Biochemist: The target is a cytosolic protein from Bacillaceae: MSFLKSIIRRYEKYSGTSENNSDEQLRTRYYKANFNQVFQAVEDLLKVDPTARITSVSKEHGEISAELNGRIQSFLTVTIITTKPFETAVDLHISTERFSLAGMNPALRQEVFKIYEKLGKTFPFIGAGKYGNQ

The starting design is a 76-residue minibinder: DLDMSDDEFFDYYERRFPEFRRKLRRLKRMLERGSEDYPRAARRAYQLVKIVEYARRRGMSEENVREAVRRALADV

Predicted structure:
């Protein structure tokens, strides 16, 4: 089996957002802002969240990782990629110690939505995966 | 929807960005061998897959693609 297809399946189906996610609400979201603006906003929202503890900040890789201690303890990695001037994608990978084959845990889904909604209050949301309308 | 084999995928990147050829070959070897660094290598490979998907669907500029690839390979 292709190692790339195995990697894609692992990251997209059970633990995060993706461009072609079957769940429309878990599709990658794009914001009208540049890389530095989005990166700083993600770092800031995690710093002020009392349930979050940042474990890694790597601007070089466009990644921020944090431990989330909400309803369940989980591990978040945020990936930030600018696709065009002022068009920046944010992908979220979130998991617990135990991987679920029944899809993403509802509590983890809520953590994803909370982050996306906070970013949408800071920057104009301009599209999601497959078809980023307007 | 990645429609390339593993070899085609790495050949694509090596041809397009010859300046990253050494790092791309290293990444491929890490994935093929299942090295101690496999989790990190898998994450970086996944970033490269996403860059292809973004470029196909959103029309990324060459400069933005190169910068995204550079970031993905920074620790390879």

All structures and binding changes discussed here are computed predictions, not measurements.

What happens in the first trial, with Y46L and A74N in the binder?

Structural biologist: Tyr46, in helix 3, lies against target Ile7, Ile8, Tyr11 and Glu12, hydrogen bonding to the last. Loop residue Ala74 touches target Glu60 and His61. Predicted affinity falls, and no reliable bound position emerges. Leucine lacks tyrosine's ring and hydroxyl, a plausible cost, though A74N may contribute.

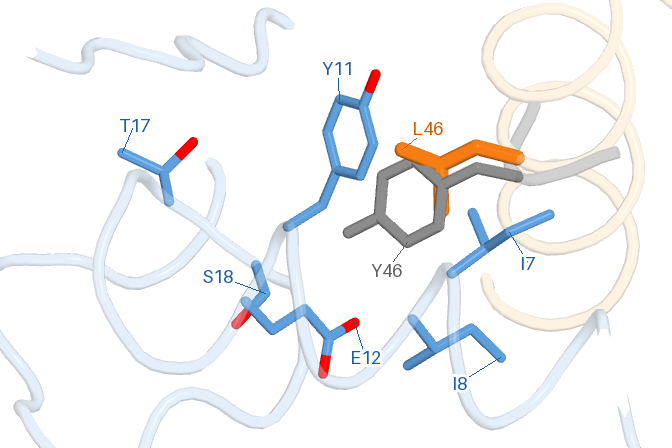
Y46L is shown with the old side chain gray, the new one orange, and target residues, including Ile7, Ile8, Tyr11 and Glu12, blue. Each close-up shows one of several predicted models, with close polar atoms joined by dashes; the discussion ignores those that don't recur across predictions.

Biochemist: Back on the starting design, what about E32L and R71M?

Structural biologist: Glu32, in helix 2, grazes target Phe3. Arg71, in helix 4, contacts target Phe35, Glu60 and His61 and hydrogen bonds to the Lys59 backbone. Predicted binding is weaker, with the binder's placement uncertain. Methionine cannot supply arginine's hydrogen bond, but either replacement could be responsible.

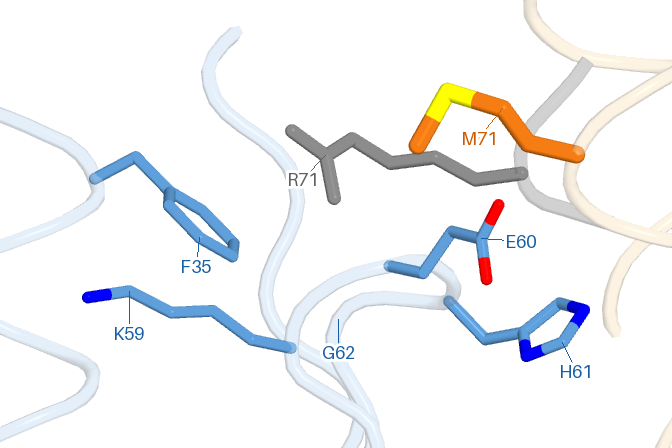
R71M is shown with target Phe35, Lys59, Glu60 and His61.

Biochemist: And D11A with R44A?

Structural biologist: Asp11, in helix 1, has no lasting target contact, while Arg44, in helix 3, rests on target His61 and forms a salt bridge with Glu63. Predicted affinity decreases, and the new contacts are unclear. Losing that charge pair seems the likelier cause.

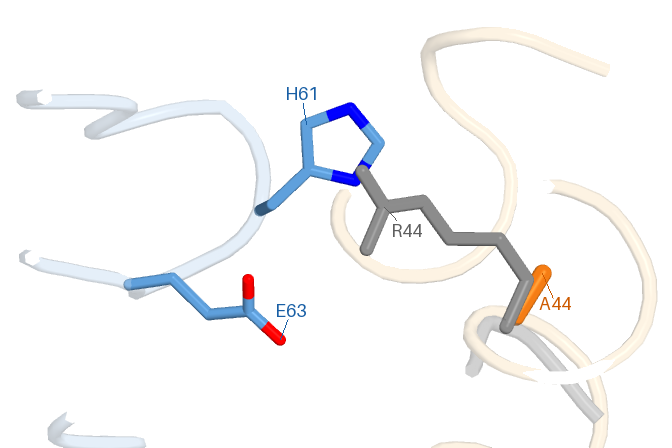
R44A appears beside target His61 and Glu63.

Biochemist: What does D75P do alone?

Structural biologist: Asp75, in the binder's tail, touches target His61 and hydrogen bonds to it through backbone and side chain. Predicted affinity rises, making this the current lead. Proline only brushes target Glu60 and His61, but the binder's Ala74 backbone now bonds to His61, and its Tyr46 reaches target His93. Proline's restricted backbone may settle the tail into a useful shape.

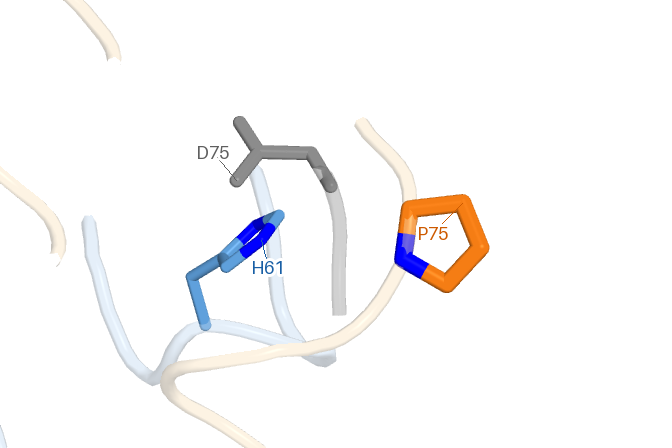
D75P is drawn with target His61.

Biochemist: How do L2E and F9M affect that design?

Structural biologist: Leu2, in the opening loop, touches target Leu4 and Ile8, and Phe9, in helix 1, meets the same Leu4. Predicted affinity falls sharply, with no dependable arrangement of the complex. Glutamate probably suits this hydrophobic patch poorly, and losing the aromatic ring may add to the cost.

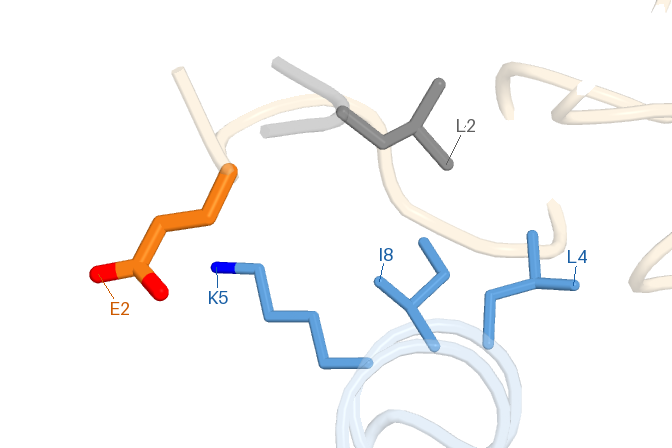
L2E is overlaid on the earlier design's pose, near target Leu4, Lys5 and Ile8.

Biochemist: What about D1Q and N64T?

Structural biologist: The binder's terminal Asp1 skims target Asn20, and Asn64, in helix 4, sits against target Thr83. The pair is computed to be favorable and joins the current lead. Both new residues keep those contacts. Binder Arg44 gains a hydrogen bond to target His61, while binder Arg57 touches target Glu19 and bonds to the Lys130 backbone. The benefit may therefore be indirect.

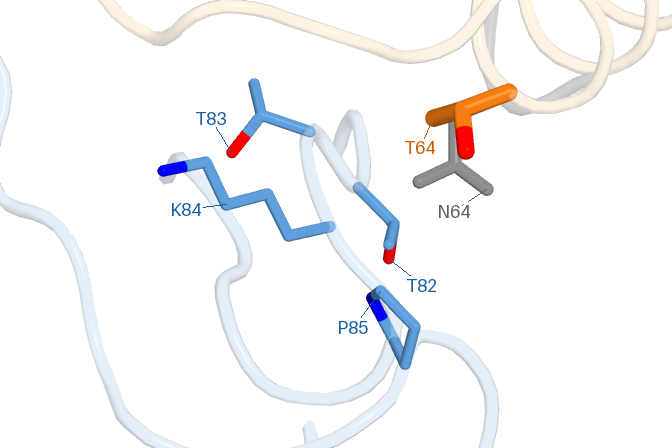
N64T is shown alongside target Thr82 through Pro85.

Biochemist: And R43N with A45M, both in helix 3?

Structural biologist: Arg43 lies against target Tyr11, forms a salt bridge with Glu63 and hydrogen bonds to Thr79. Ala45 lightly touches target Leu4 and Ile7. Predicted binding is much weaker, and the binder cannot be placed reliably. Asparagine lacks arginine's reach and charge, while methionine may crowd the interface.

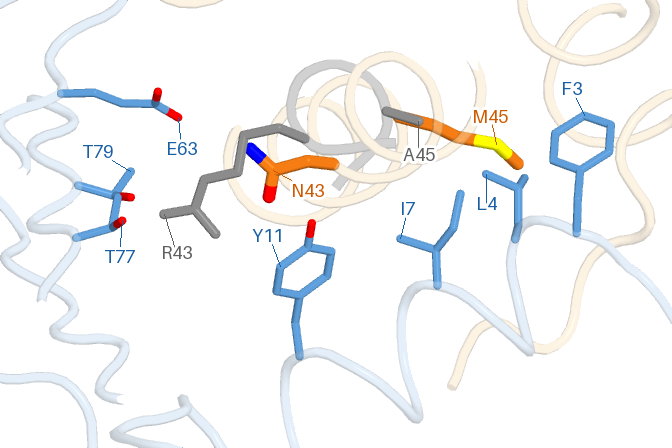
R43N and A45M are overlaid on the earlier design's pose, with target Leu4, Ile7, Tyr11, Glu63 and Thr79.

Biochemist: What comes of Y13L and K28Y?

Structural biologist: Tyr13, in helix 1, makes no consistent target contact, and Lys28, in helix 2, just reaches target Phe3. Predicted affinity increases, so both carry forward. Leu13 stays out of the interface, Tyr28 rests against target Phe3, and binder Phe10 gains contact with target Leu4, although binder Glu32 eases away from Phe3. Better hydrophobic coverage is a plausible reason, but neither replacement is tested alone.

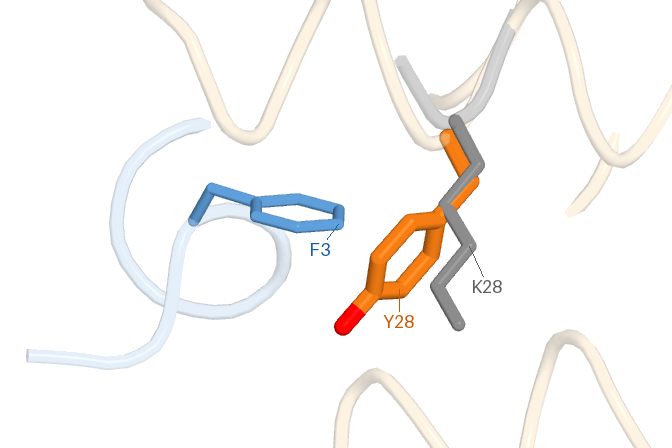
K28Y appears with target Phe3.

Biochemist: How about R58F and T64N?

Structural biologist: Arg58, in helix 3, contacts target Tyr30, forms a salt bridge with Glu87 and bonds through its own backbone to Lys84. Thr64 touches target Thr83. Predicted affinity decreases greatly, leaving the contacts uncertain. Phenylalanine cannot pair with glutamate, which may matter, and T64N also undoes part of an earlier favorable pair.

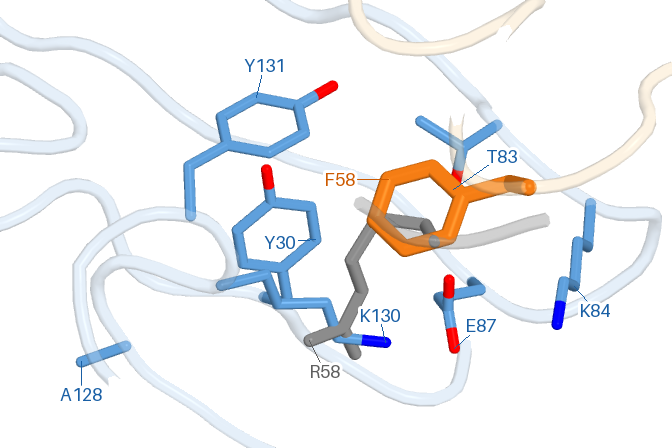
R58F is shown among target Tyr30, Thr83, Lys84 and Glu87.

Biochemist: And F9E with L31M?

Structural biologist: Phe9 covers target Leu4, and Leu31, in helix 2, meets target Phe3. This is computed to be strongly unfavorable, without a trustworthy bound structure. Charge beside a leucine is probably costly. Both trials replacing Phe9 fare badly, suggesting that its ring matters, though each includes another replacement.

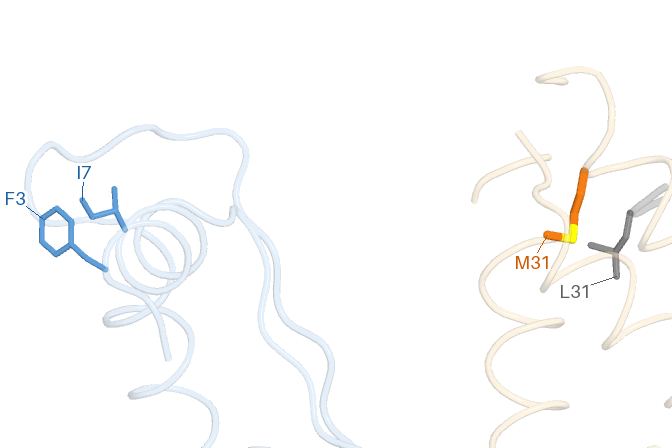
L31M is drawn beside target Phe3 and Ile7.

Biochemist: What do A42I and R58M give?

Structural biologist: Ala42, in helix 3, sits against target Ile7, and Arg58 engages target Tyr30, Lys84 and Glu87. Predicted affinity falls steeply, and no clear binding geometry results. Again position 58 loses its positive charge, a possible common cause, though branched isoleucine may also fit poorly.

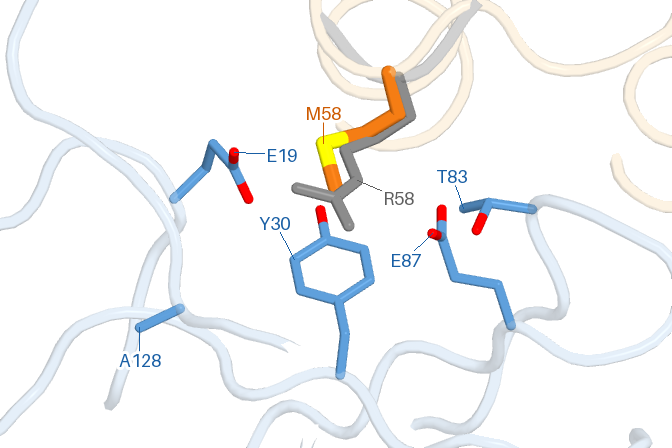
R58M is overlaid on the earlier design's pose, near target Tyr30, Thr83 and Glu87.

Biochemist: What about L2Y with E32F?

Structural biologist: Leu2 nestles against target Leu4 and Ile8, while Glu32 only skirts target Phe3. Predicted binding is far weaker, with the complex poorly defined. No contacts are available to explain it, but perhaps this patch needs a particular shape that extra aromatic bulk disrupts.

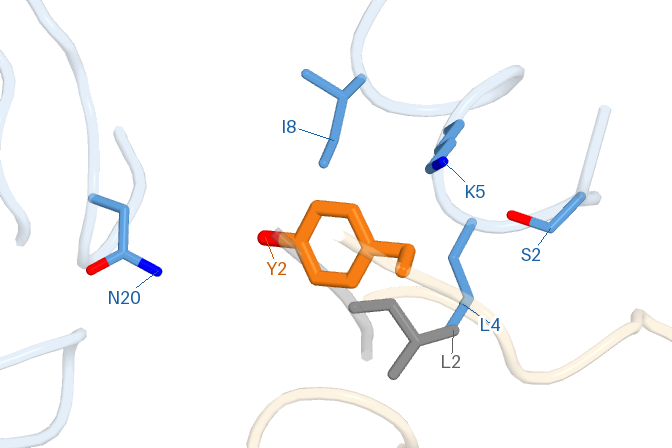
L2Y appears with target Ser2, Leu4, Lys5 and Ile8.

Biochemist: And P39E with P75D?

Structural biologist: Pro39, in helix 3, grazes target Tyr11, and Pro75 brushes target Glu60 and His61. Predicted affinity decreases, even though Glu39 forms a salt bridge with target Arg10 and Asp75 recovers its bonds to His61. Among other shifts, binder Arg43 and Gln47 lose contacts with target Glu63, which may outweigh the gains. The result fits the earlier preference for Pro75.

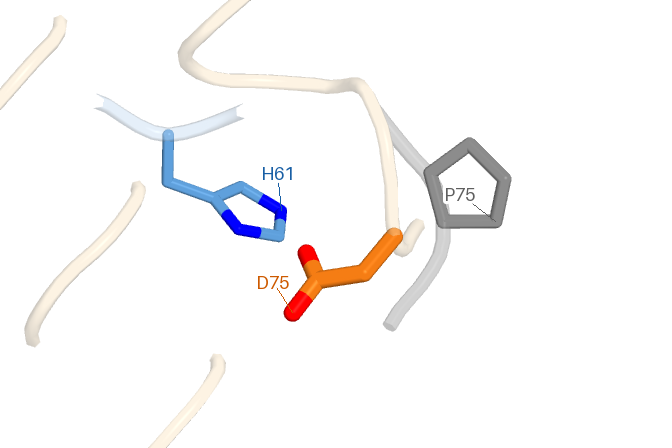
P75D is shown next to target His61.

Biochemist: What does A42E do by itself?

Structural biologist: It replaces the binder's methyl group against target Ile7, and is computed to be unfavorable. Glu42 keeps that contact and adds a salt bridge to target Arg10. However, binder Gln47 loses its bond to target Glu63, and binder Arg57 trades target Glu19 and Lys130 for Tyr131. The larger side chain may nudge helix 3, which would also fit the trial containing A42I.

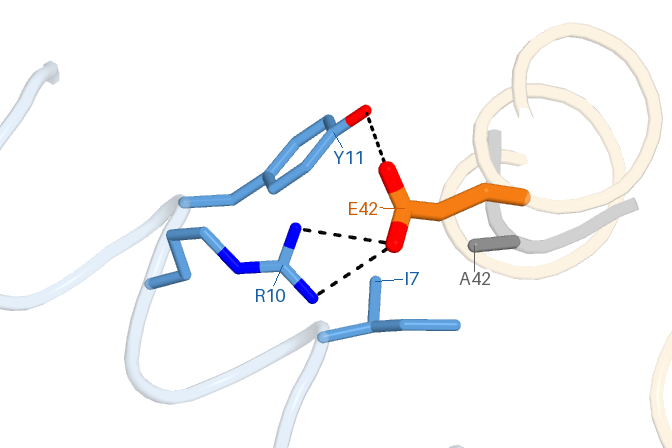
A42E is drawn with target Ile7, Arg10 and Tyr11.

Biochemist: How do R57E and A74I fare?

Structural biologist: Arg57, in helix 3, touches target Glu19 and bonds to the Lys130 and Gly132 backbones. Ala74 contacts target Glu60, and its backbone bonds to His61. Predicted binding is stronger, and this becomes the current lead. Ile74 keeps alanine's contacts, while Glu57 lies against target Lys130 but near the like-charged Glu19. Some packing disappears, including binder Arg71 against target Phe35. The contacts do not readily explain this gain.

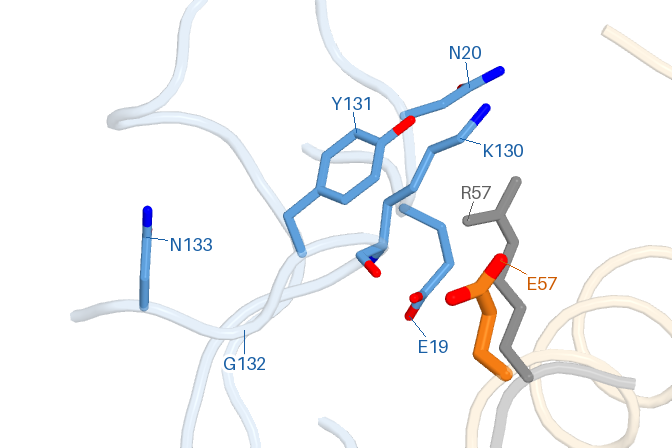
R57E is shown among target Glu19, Asn20, Lys130 and Gly132.

Biochemist: And Y46H with K50Y?

Structural biologist: Tyr46 spans target Ile7, Ile8, Tyr11 and Glu12, while Lys50, a turn along helix 3, forms salt bridges with target Glu12 and Asp91. Predicted affinity falls a long way, and the binder's position is unresolved. Histidine offers less hydrophobic surface and tyrosine removes the positive charge, so either could be responsible.

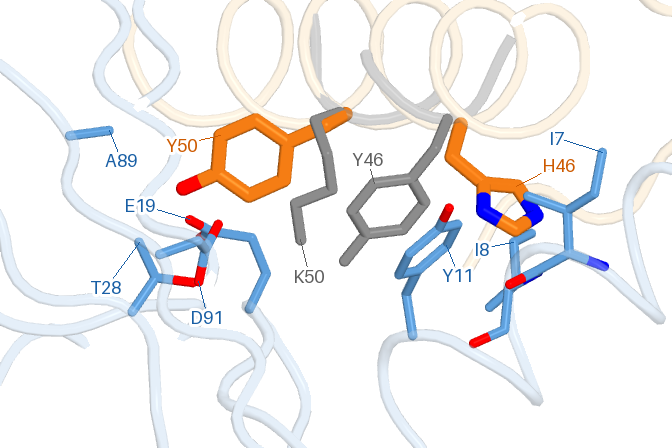
Y46H and K50Y are overlaid on the earlier design's pose, with target Ile7, Ile8, Tyr11 and Asp91.

Biochemist: Which design is best overall?

Structural biologist: The one carrying D1Q, Y13L, K28Y, R57E, N64T, A74I and D75P. Its predicted binding is far stronger than the starting design's, and its interface is modelled with confidence. Its sequence is: QLDMSDDEFFDYLERRFPEFRRKLRRLYRMLERGSEDYPRAARRAYQLVKIVEYARERGMSEETVREAVRRALIPV

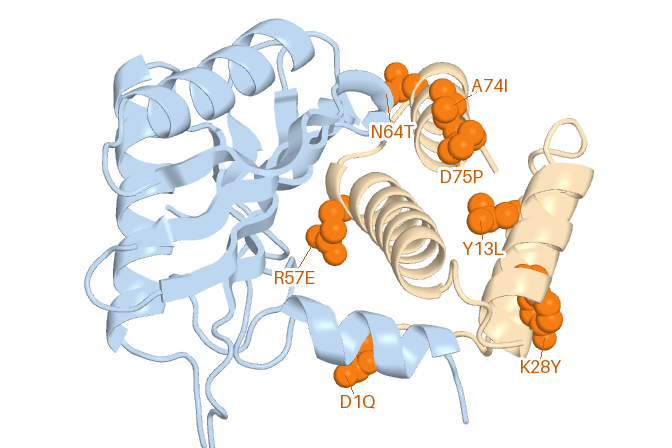
The final complex shows the target in pale blue and the binder in pale orange, with side chains that differ from the start as orange spheres.

Biochemist: So what does this target want from a binder?

Structural biologist: The predictions favor well-fitted hydrophobic cover for target Phe3, Leu4, Ile7 and Ile8, supplied by binder Leu2, Phe9, Phe10, Tyr28, Leu31, Tyr46 and Val49, with a small residue at 42. They also favor positive partners for the target's acids: binder Arg43 and Arg44 for Glu63, Lys50 for Glu12 and Asp91, and Arg58 for Glu87. Binder Asp6, Gln47 and Tyr54 add hydrogen bonds, though no trial varies them. Proline is preferred to aspartate at binder position 75, while Glu57, Thr64 and Ile74 arrive in favorable pairs.

The predictions argue against putting charge on the hydrophobic patch, shrinking binder Tyr46, removing those positive partners, or gaining a salt bridge to target Arg10 at the expense of contacts with Glu63. Only D75P and A42E are tested alone, so the other preferences remain inferences.